The target is a DUF3501 family protein from Pseudomonadota, possibly a single domain of it, and the binder is a nanobody.

Target sequence: MSKLSRDDLYSLEKYSELRPGFRAEVMQHKKNRVLQVGPNVTLHFEDRKTMQYQIQEMLRAEKIFDAAGIQDELDAYNPLIPDGTNWKATMMVEFPDIDERKVALGRLIGVEDKTYVQVEGFDKVYPIADEDLERDTEDKTSSVHFLRFELTAEMIAAVKKGANIAVGVEHEHYAHRVDAVAPAMRDSLAADLAAAS

Starting nanobody: QVQLQESGGGLVQAGGSLRLSCAASGRTEDLQLMGWFRQAPGKEREFVTAIILEYGAENYADSVKGRFTISRDNAKNTAYLQMNSLKPEDTAVYYCAGRASPLFFKESRFRYWGQGTQVTVSS

Computed backbone of the complex, before any changes:
Amino acid sequence: MSKLSRDDLYSLEKYSELRPGFRAEVMQHKKNRVLQVGPNVTLHFEDRKTMQYQIQEMLRAEKIFDAAGIQDELDAYNPLIPDGTNWKATMMVEFPDIDERKVALGRLIGVEDKTYVQVEGFDKVYPIADEDLERDTEDKTSSVHFLRFELTAEMIAAVKKGANIAVGVEHEHYAHRVDAVAPAMRDSLAADLAAAS
Amino acid sequence: QVQLQESGGGLVQAGGSLRLSCAASGRTEDLQLMGWFRQAPGKEREFVTAIILEYGAENYADSVKGRFTISRDNAKNTAYLQMNSLKPEDTAVYYCAGRASPLFFKESRFRYWGQGTQVTVSS
């Protein structure tokens, strides 16, 4: 899956015209990219389309139209696009009640490292978490994490042949599993992976 | 555009509490992240906390974790900072900040800024 360049983005004027249709397309696409894992964890599996949408909304809202400013945003978001051998997800940890949230977040330290994907017939794959934040600690939070799940060639081949995908969290204080993602989501995730190349 | 206005600053004794508010106005539908930065005299402005408005996901600087709590009321387009167990080191001008993206909490990426409100913690 190729990274975005400035040439891939609509100008602000064009985006204003296209936005209602593009937003509708993205929202439909995200139905197959967002997964609830238990009551408090949501994984947003990112791809080129979700990152383009995020960039274009931000450029519009903040009125960024200069080449350097646009490139800065591309450089920030491009690392979240899958490379063909992996899945990349934004993990959101969410508690509606503020008092519960304080206690829960303290108990869920390291939960991002205990999140996994599992291709049918293979061992669990744990992520590399928050790798792009090593030099910028301000972006690291207790409630938002950036995950990269690297797959072996054999796992990729199995997914391309229709293998089911499980997703879960196995933390001392939070354990939940989706035994198989819905077929439409499975197919959407399979599309992130490069066929035997 | 989004405008941010802080309120609730003041003088408080060490060990006390204070609650700051940040009201957003204008194109608030574009606002996805709100947070707080602070600047003590002679120091660089530093991150305090931020919240993703849609999901309620929070980040805190280590120096305030466990003492400060961010919250939001999306119906009022307002973020709150509850500051407990205040120390003289918390003395600073506190700035509300916001942006149109829920990711990346680095100061240089925040587009919208309030005017600041003074918090002074006396011993």

Residues are numbered sequentially along each chain, without an antibody numbering scheme. All structures here are models, and whether a mutation strengthens, weakens or preserves binding is judged by computation rather than measured.

The starting design lays its CDR2 loop against the target's strands, around M92, S143 and V144. CDR3 reaches across to the helices, placing hydrophobic side chains on the target's Y77 and nearby strand residue F146, and forming salt bridges with the target's E62, E73 and D136. CDR1 touches the target's R60 and A61. This design is the current lead as the trials begin.

The first trial is A57T+P102Q. The binder's A57 rests on the target's S143, and its P102 on the target's Q54. Were the binder to take on both mutations, the predicted result would be little change in binding, so the lead stays. T57 shifts to the target's M92, while Q102 only grazes the target's Q54. Small gains and losses may cancel.

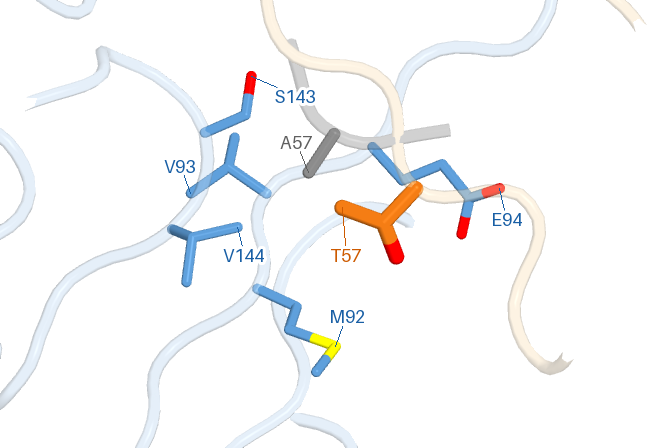
A57T beside the target's M92, S143 and V144, with the old side chain gray, the new one orange and target residues blue. In every panel, a dashed line is a polar contact in that particular model; the text follows the consensus of the predictions, so the two can differ.

Next is D30S, in CDR1, where the aspartate forms a salt bridge with the target's R60 and lies against its A61. D30S seems to diminish predicted affinity, and the model cannot place the variant reliably. Serine has no charge to offer the arginine, which suggests that this ion pair helps anchor the loop.

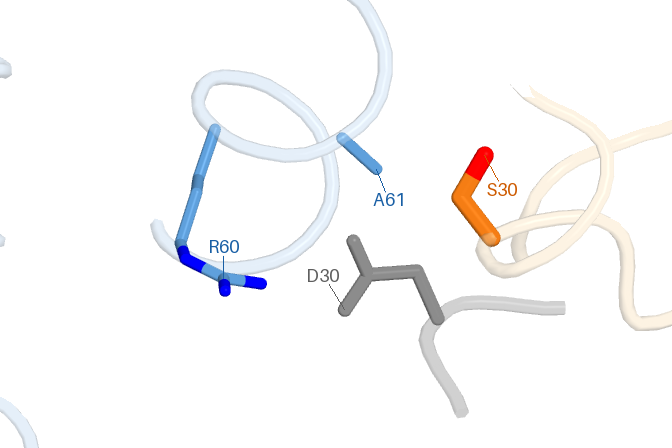
D30S with the target's R60 and A61.

E58T+P102N+S108D spans two loops. The binder's E58 makes a salt bridge with the target's R101 and a backbone hydrogen bond to its S143. The binder's P102 touches the target's Q54, while S108 has no steady partner. Due to these mutations, the modelled interaction is undermined. T58 and N102 only brush the target, and D108 stays free. Looser contact in both loops may be responsible, but no mutation can be singled out.

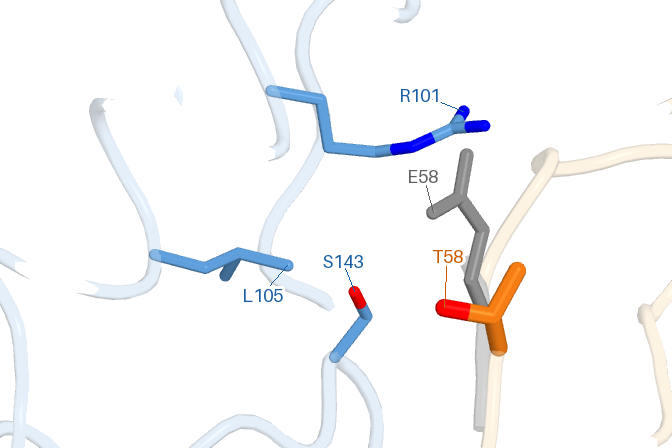
E58T with the target's R101, L105 and S143.

F104M+K106R alters CDR3. The binder's F104 sits against the target's A76, Y77, D139 and F146, and its K106 pairs with the target's D136. This variant's predicted binding underperforms the current lead, and its position on the target is uncertain. Arginine keeps the charge, whereas methionine gives up a rigid ring, so F104M is the likelier cause, though this trial cannot separate them.

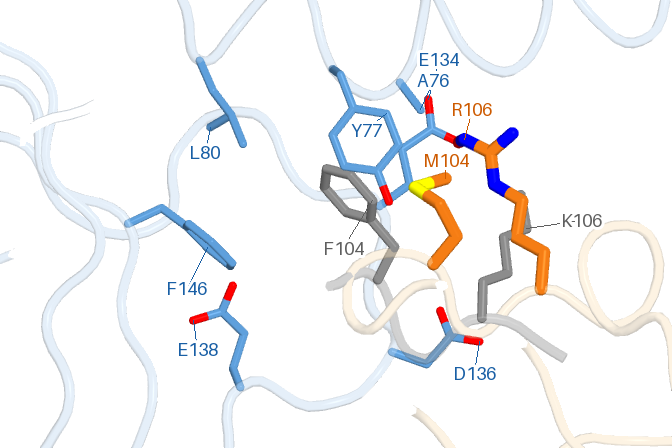
F104M+K106R with the target's A76, Y77, D136 and F146.

In I52F+P102V, the binder's isoleucine lies on the target's M92 and V144, and its proline on the target's Q54. The predicted effect on target engagement is a large reduction, with no dependable binding geometry. Phenylalanine may crowd the strand surface, and losing proline may loosen CDR3.

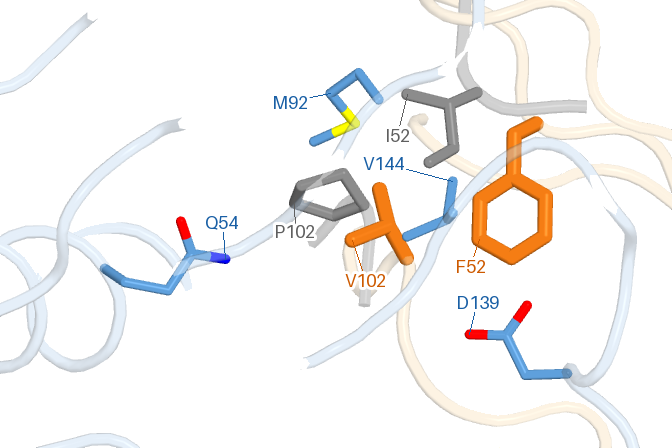
I52F+P102V with the target's Q54, M92 and V144.

I52Y+E58N replaces the same isoleucine, along with the glutamate that pairs with the target's R101. Were the binder to adopt these, the computed result would be a large loss of binding. Again no clear docking emerges. Two poor results with a ring at binder position 52 hint at limited room, although each ring comes with another mutation.

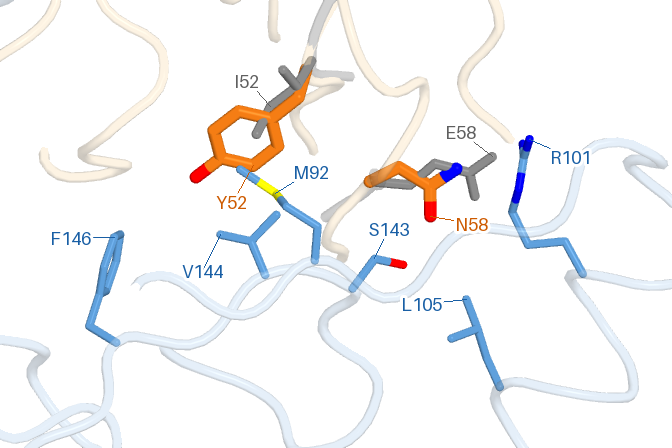
I52Y+E58N with the target's M92, R101 and V144.

E54K+A57V+E58T lies wholly in CDR2. The binder's E54 has no steady contact, A57 touches the target's S143, and E58 pairs with the target's R101. The combination seems to enhance predicted affinity and becomes the current lead. V57 now covers the target's E94, S143 and V144, T58 lies against the target's R101 without a salt bridge, and K54 remains free. Valine's branched hydrocarbon plausibly fills the strand surface better than alanine, but the credit belongs to the set. The salt bridge from position 58 appears dispensable here.

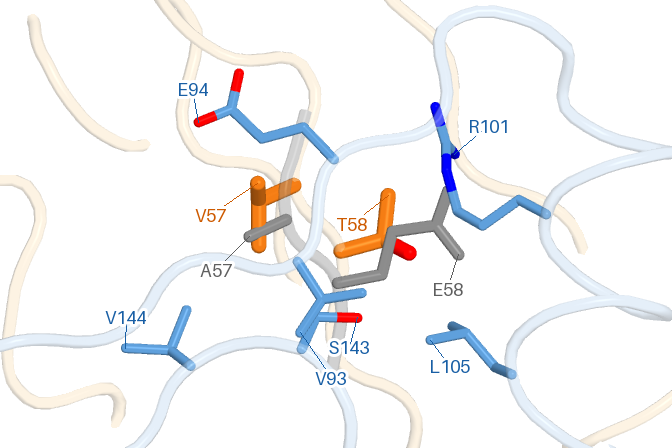
A57V and E58T with the target's E94, R101, S143 and V144.

R99G removes a CDR3 arginine that forms a salt bridge with the target's E73. Due to R99G, the modelled interaction is greatly reinforced, and the mutation joins the current lead. G99 has no steady target contact, but the binder's T58 gains a backbone-to-backbone hydrogen bond with the target's S143, and framework F47 meets the target's K140. The local contacts do not explain the gain. Perhaps removing a long side chain lets the nanobody settle differently, while its R109 still pairs with the target's E73.

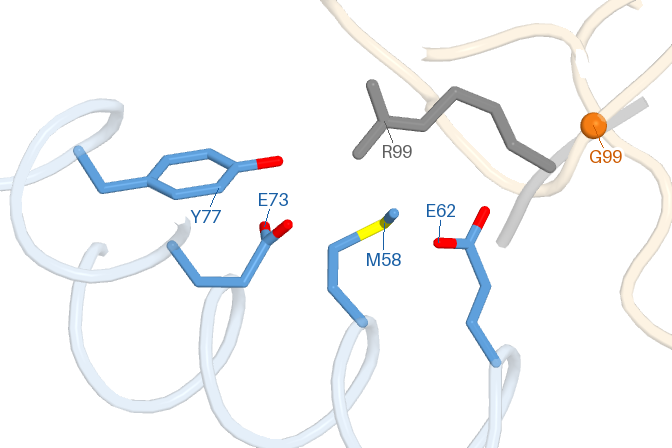
R99G with the target's M58, E62, E73 and Y77.

R109H changes that other arginine partner of the target's E73. The variant's predicted binding falls far below the current lead's. H109 touches the target's M58 and hydrogen-bonds to its E73, but the salt bridge is gone, as are some contacts with the target's K140 and L105. A shorter, mostly neutral histidine is probably a poor substitute for arginine's reach and charge.

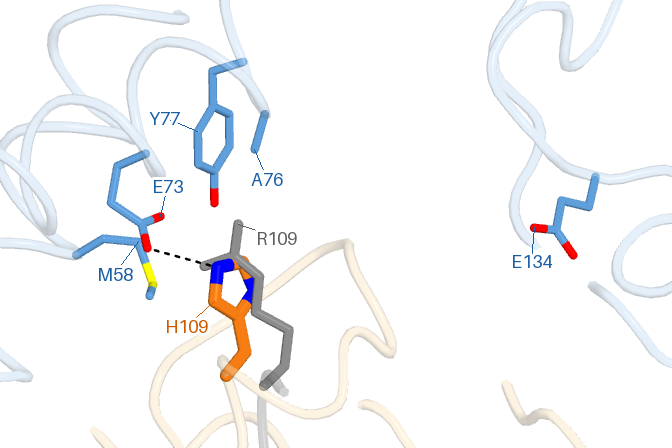
R109H with the target's M58, E73 and Y77.

N59Y+F104R+F105L comes next. The binder's N59 touches the target's K140 and S142, F104 its A76, Y77 and F146, and F105 its V144. The computed effect on engagement is a steep drop, and the variant finds no reliable placement. Putting a charge into a hydrophobic patch is a plausible cost, though all three mutations disturb existing contacts.

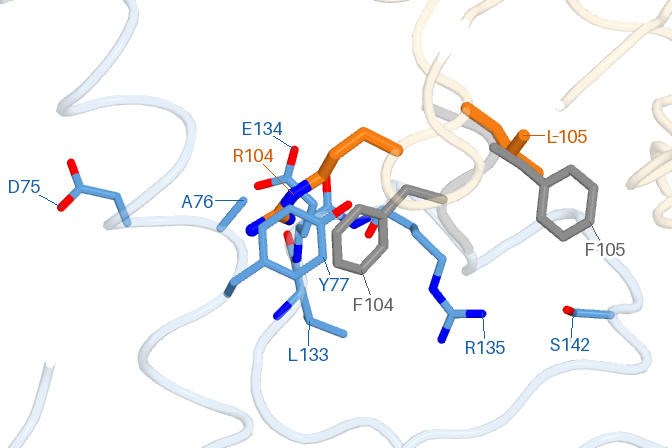
F104R and F105L, overlaid on the earlier design's pose, near the target's A76, Y77 and S142.

Y55M+F104W replaces the binder's tyrosine on the target's M92 and its phenylalanine on the target's A76, Y77 and F146. Were the binder to carry both, the expected result would be a large loss of binding. The model settles on no trustworthy arrangement. Both replacements can make hydrophobic contacts, so shape may matter: methionine lacks a flat ring, and tryptophan may be too large.

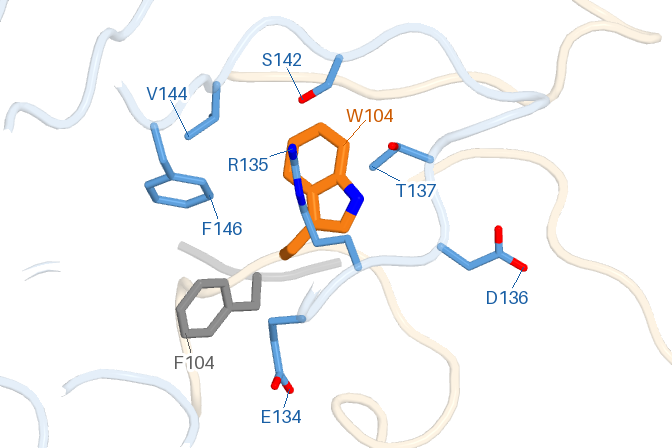
F104W, overlaid on the earlier design's pose, near the target's V144 and F146.

Y55D changes only the tyrosine resting on the target's M92. It seems to diminish predicted affinity sharply, leaving the docking unresolved. Aspartate offers little surface to a methionine and brings negative charge near the target's E94, either of which could explain the loss.

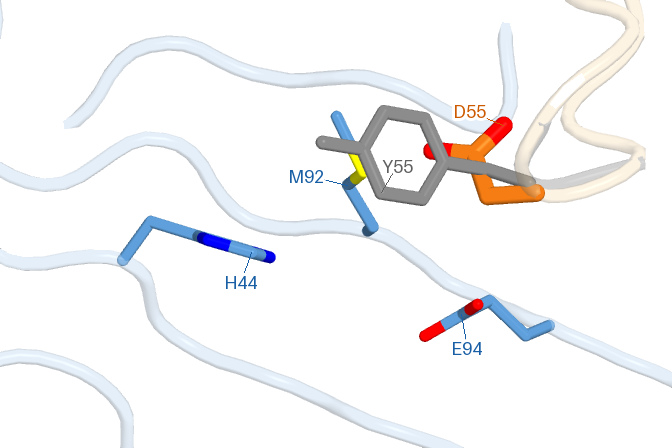
Y55D, overlaid on the earlier design's pose, with the target's H44, M92 and E94.

Y55F removes just the hydroxyl from that same tyrosine. Due to Y55F, the predicted interaction is weakened, though less than with aspartate. F55 still lies on the target's M92, so the contacts do not account for the loss. Together, the two single mutations suggest that both ring and hydroxyl contribute.

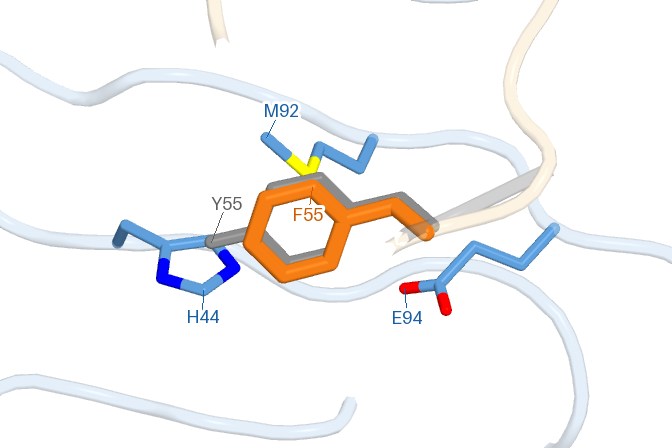
Y55F with the target's H44, M92 and E94.

L103F+F104L swaps two CDR3 neighbors. In the current lead, L103 lightly brushes the target's Q54, Y77, T90, M92, V144 and F146, while F104 sits firmly on the target's A76, Y77 and F146. This variant greatly underperforms the lead in predicted binding and cannot be placed with confidence. Composition is unchanged, so the location of the ring probably matters.

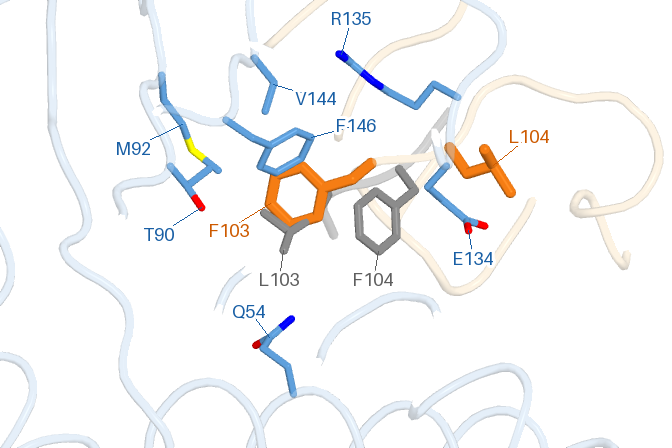
L103F+F104L, overlaid on the earlier design's pose, near the target's M92, V144 and F146.

Y55H+A100V+F104S changes the binder residues that touch, respectively, the target's M92, its M58 and E62, and its A76, Y77 and F146. The predicted effect on engagement is a large reduction, with no stable placement. Histidine and serine offer less hydrophobic surface, and valine may crowd the helix, but their shares cannot be separated.

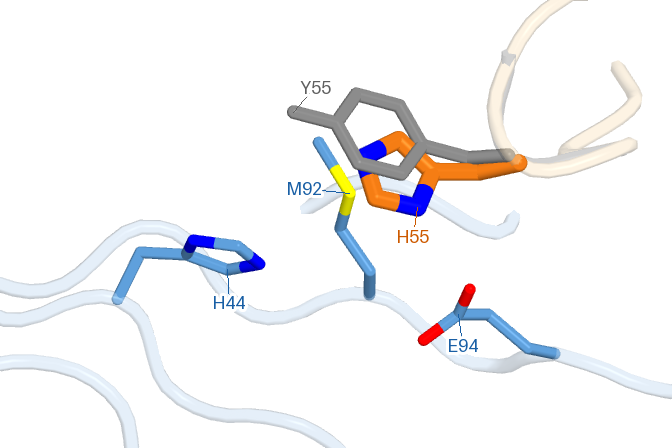
Y55H, overlaid on the earlier design's pose, with the target's H44, M92 and E94.

L103I+S108D changes the binder's loosely seated leucine and a serine with no steady contact. Were the binder to take on this pair, the predicted result would be improved binding, and it becomes the current lead. I103 sits firmly on the target's Y77 and F146, the binder's P102 gains contact with the target's Q54, and D108 remains free. Isoleucine's earlier branch point may fit the aromatic patch better, although an indirect contribution from D108 is possible.

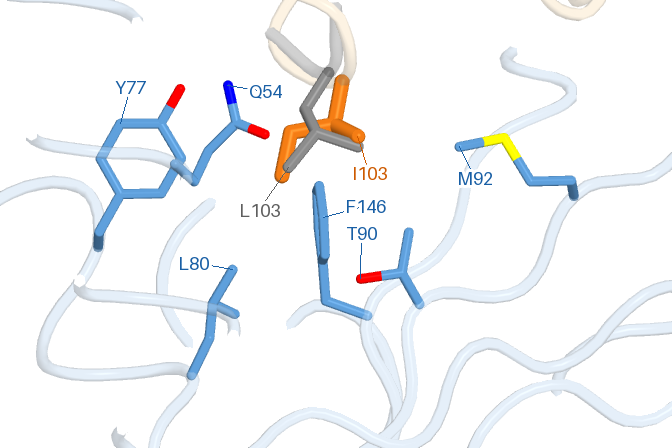
L103I with the target's Y77, T90, M92 and F146.

R109Y replaces the binder's arginine paired with the target's E73. It seems to diminish predicted affinity severely, and no convincing complex forms. Like histidine, tyrosine can donate a hydrogen bond but supplies no full positive charge, which supports a need for the salt bridge.

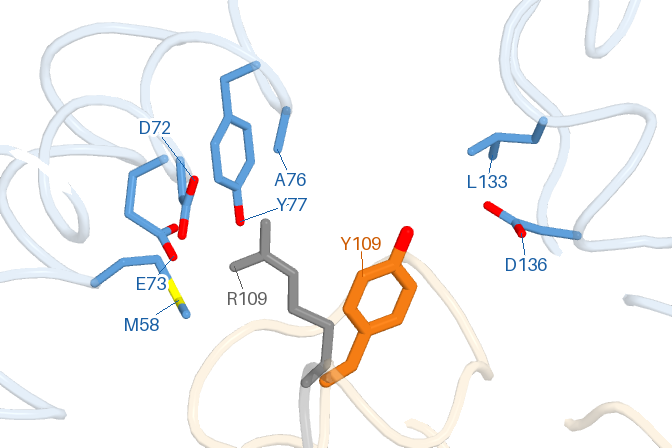
R109Y, overlaid on the earlier design's pose, near the target's M58, E73 and Y77.

In I52N+V57S+R109K, the binder's I52 by now has no steady contact, V57 covers the target's M92, S143 and V144, and R109 pairs with the target's E73. Due to these mutations, the modelled interaction is badly undermined, and the binding geometry is uncertain. Two hydrophobic residues turn polar at once, so the trial cannot tell us whether lysine alone could replace arginine.

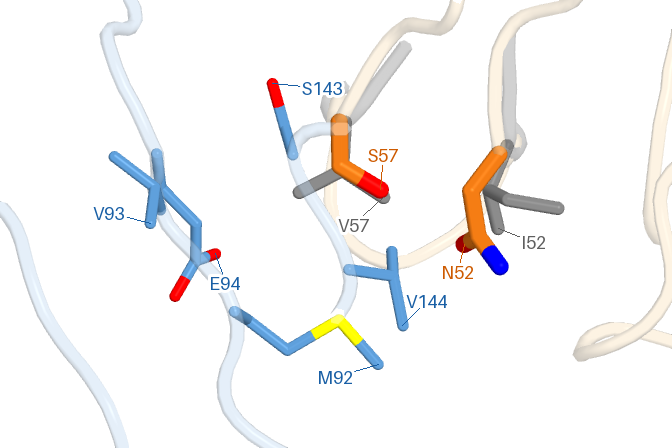
I52N and V57S, overlaid on the earlier design's pose, with the target's M92, S143 and V144.

The best design overall carries E54K+A57V+E58T+R99G+L103I+S108D. It is predicted to bind far better than the start, with a confidently modelled interface.

Final nanobody: QVQLQESGGGLVQAGGSLRLSCAASGRTEDLQLMGWFRQAPGKEREFVTAIILKYGVTNYADSVKGRFTISRDNAKNTAYLQMNSLKPEDTAVYYCAGGASPIFFKEDRFRYWGQGTQVTVSS

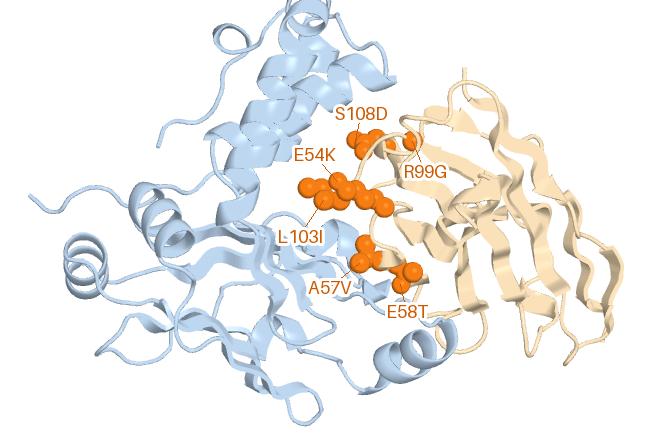
The final complex, with the target pale blue, the binder pale orange and side chains that differ from the start shown as orange spheres.

The predictions favor a binder that covers two hydrophobic areas with closely fitting side chains. On the target's strands, around M92 and V144, they favor the binder's Y55, hydroxyl included, alongside V57 and F105. On the target's A76, Y77 and F146, they favor branched I103 beside aromatic F104. Every variant replacing F104 fares worse, though none changes it alone. Backbone hydrogen bonds from the binder's T58, Y60 and D62 to the target's S143, T141 and D139 complete this face.

Around these areas, the predictions favor the binder's D30 opposite the target's R60 and its R109 opposite the target's E73, with R111 also pairing with the target's E62 and E73. Yet a salt bridge is not automatically worth keeping: glycine at binder position 99 is strongly preferred to arginine. They argue against losing the charge at binder positions 30 or 109 and against replacing Y55, and, more tentatively, against rings at 52 or 103 and small polar residues in place of the hydrophobic contacts.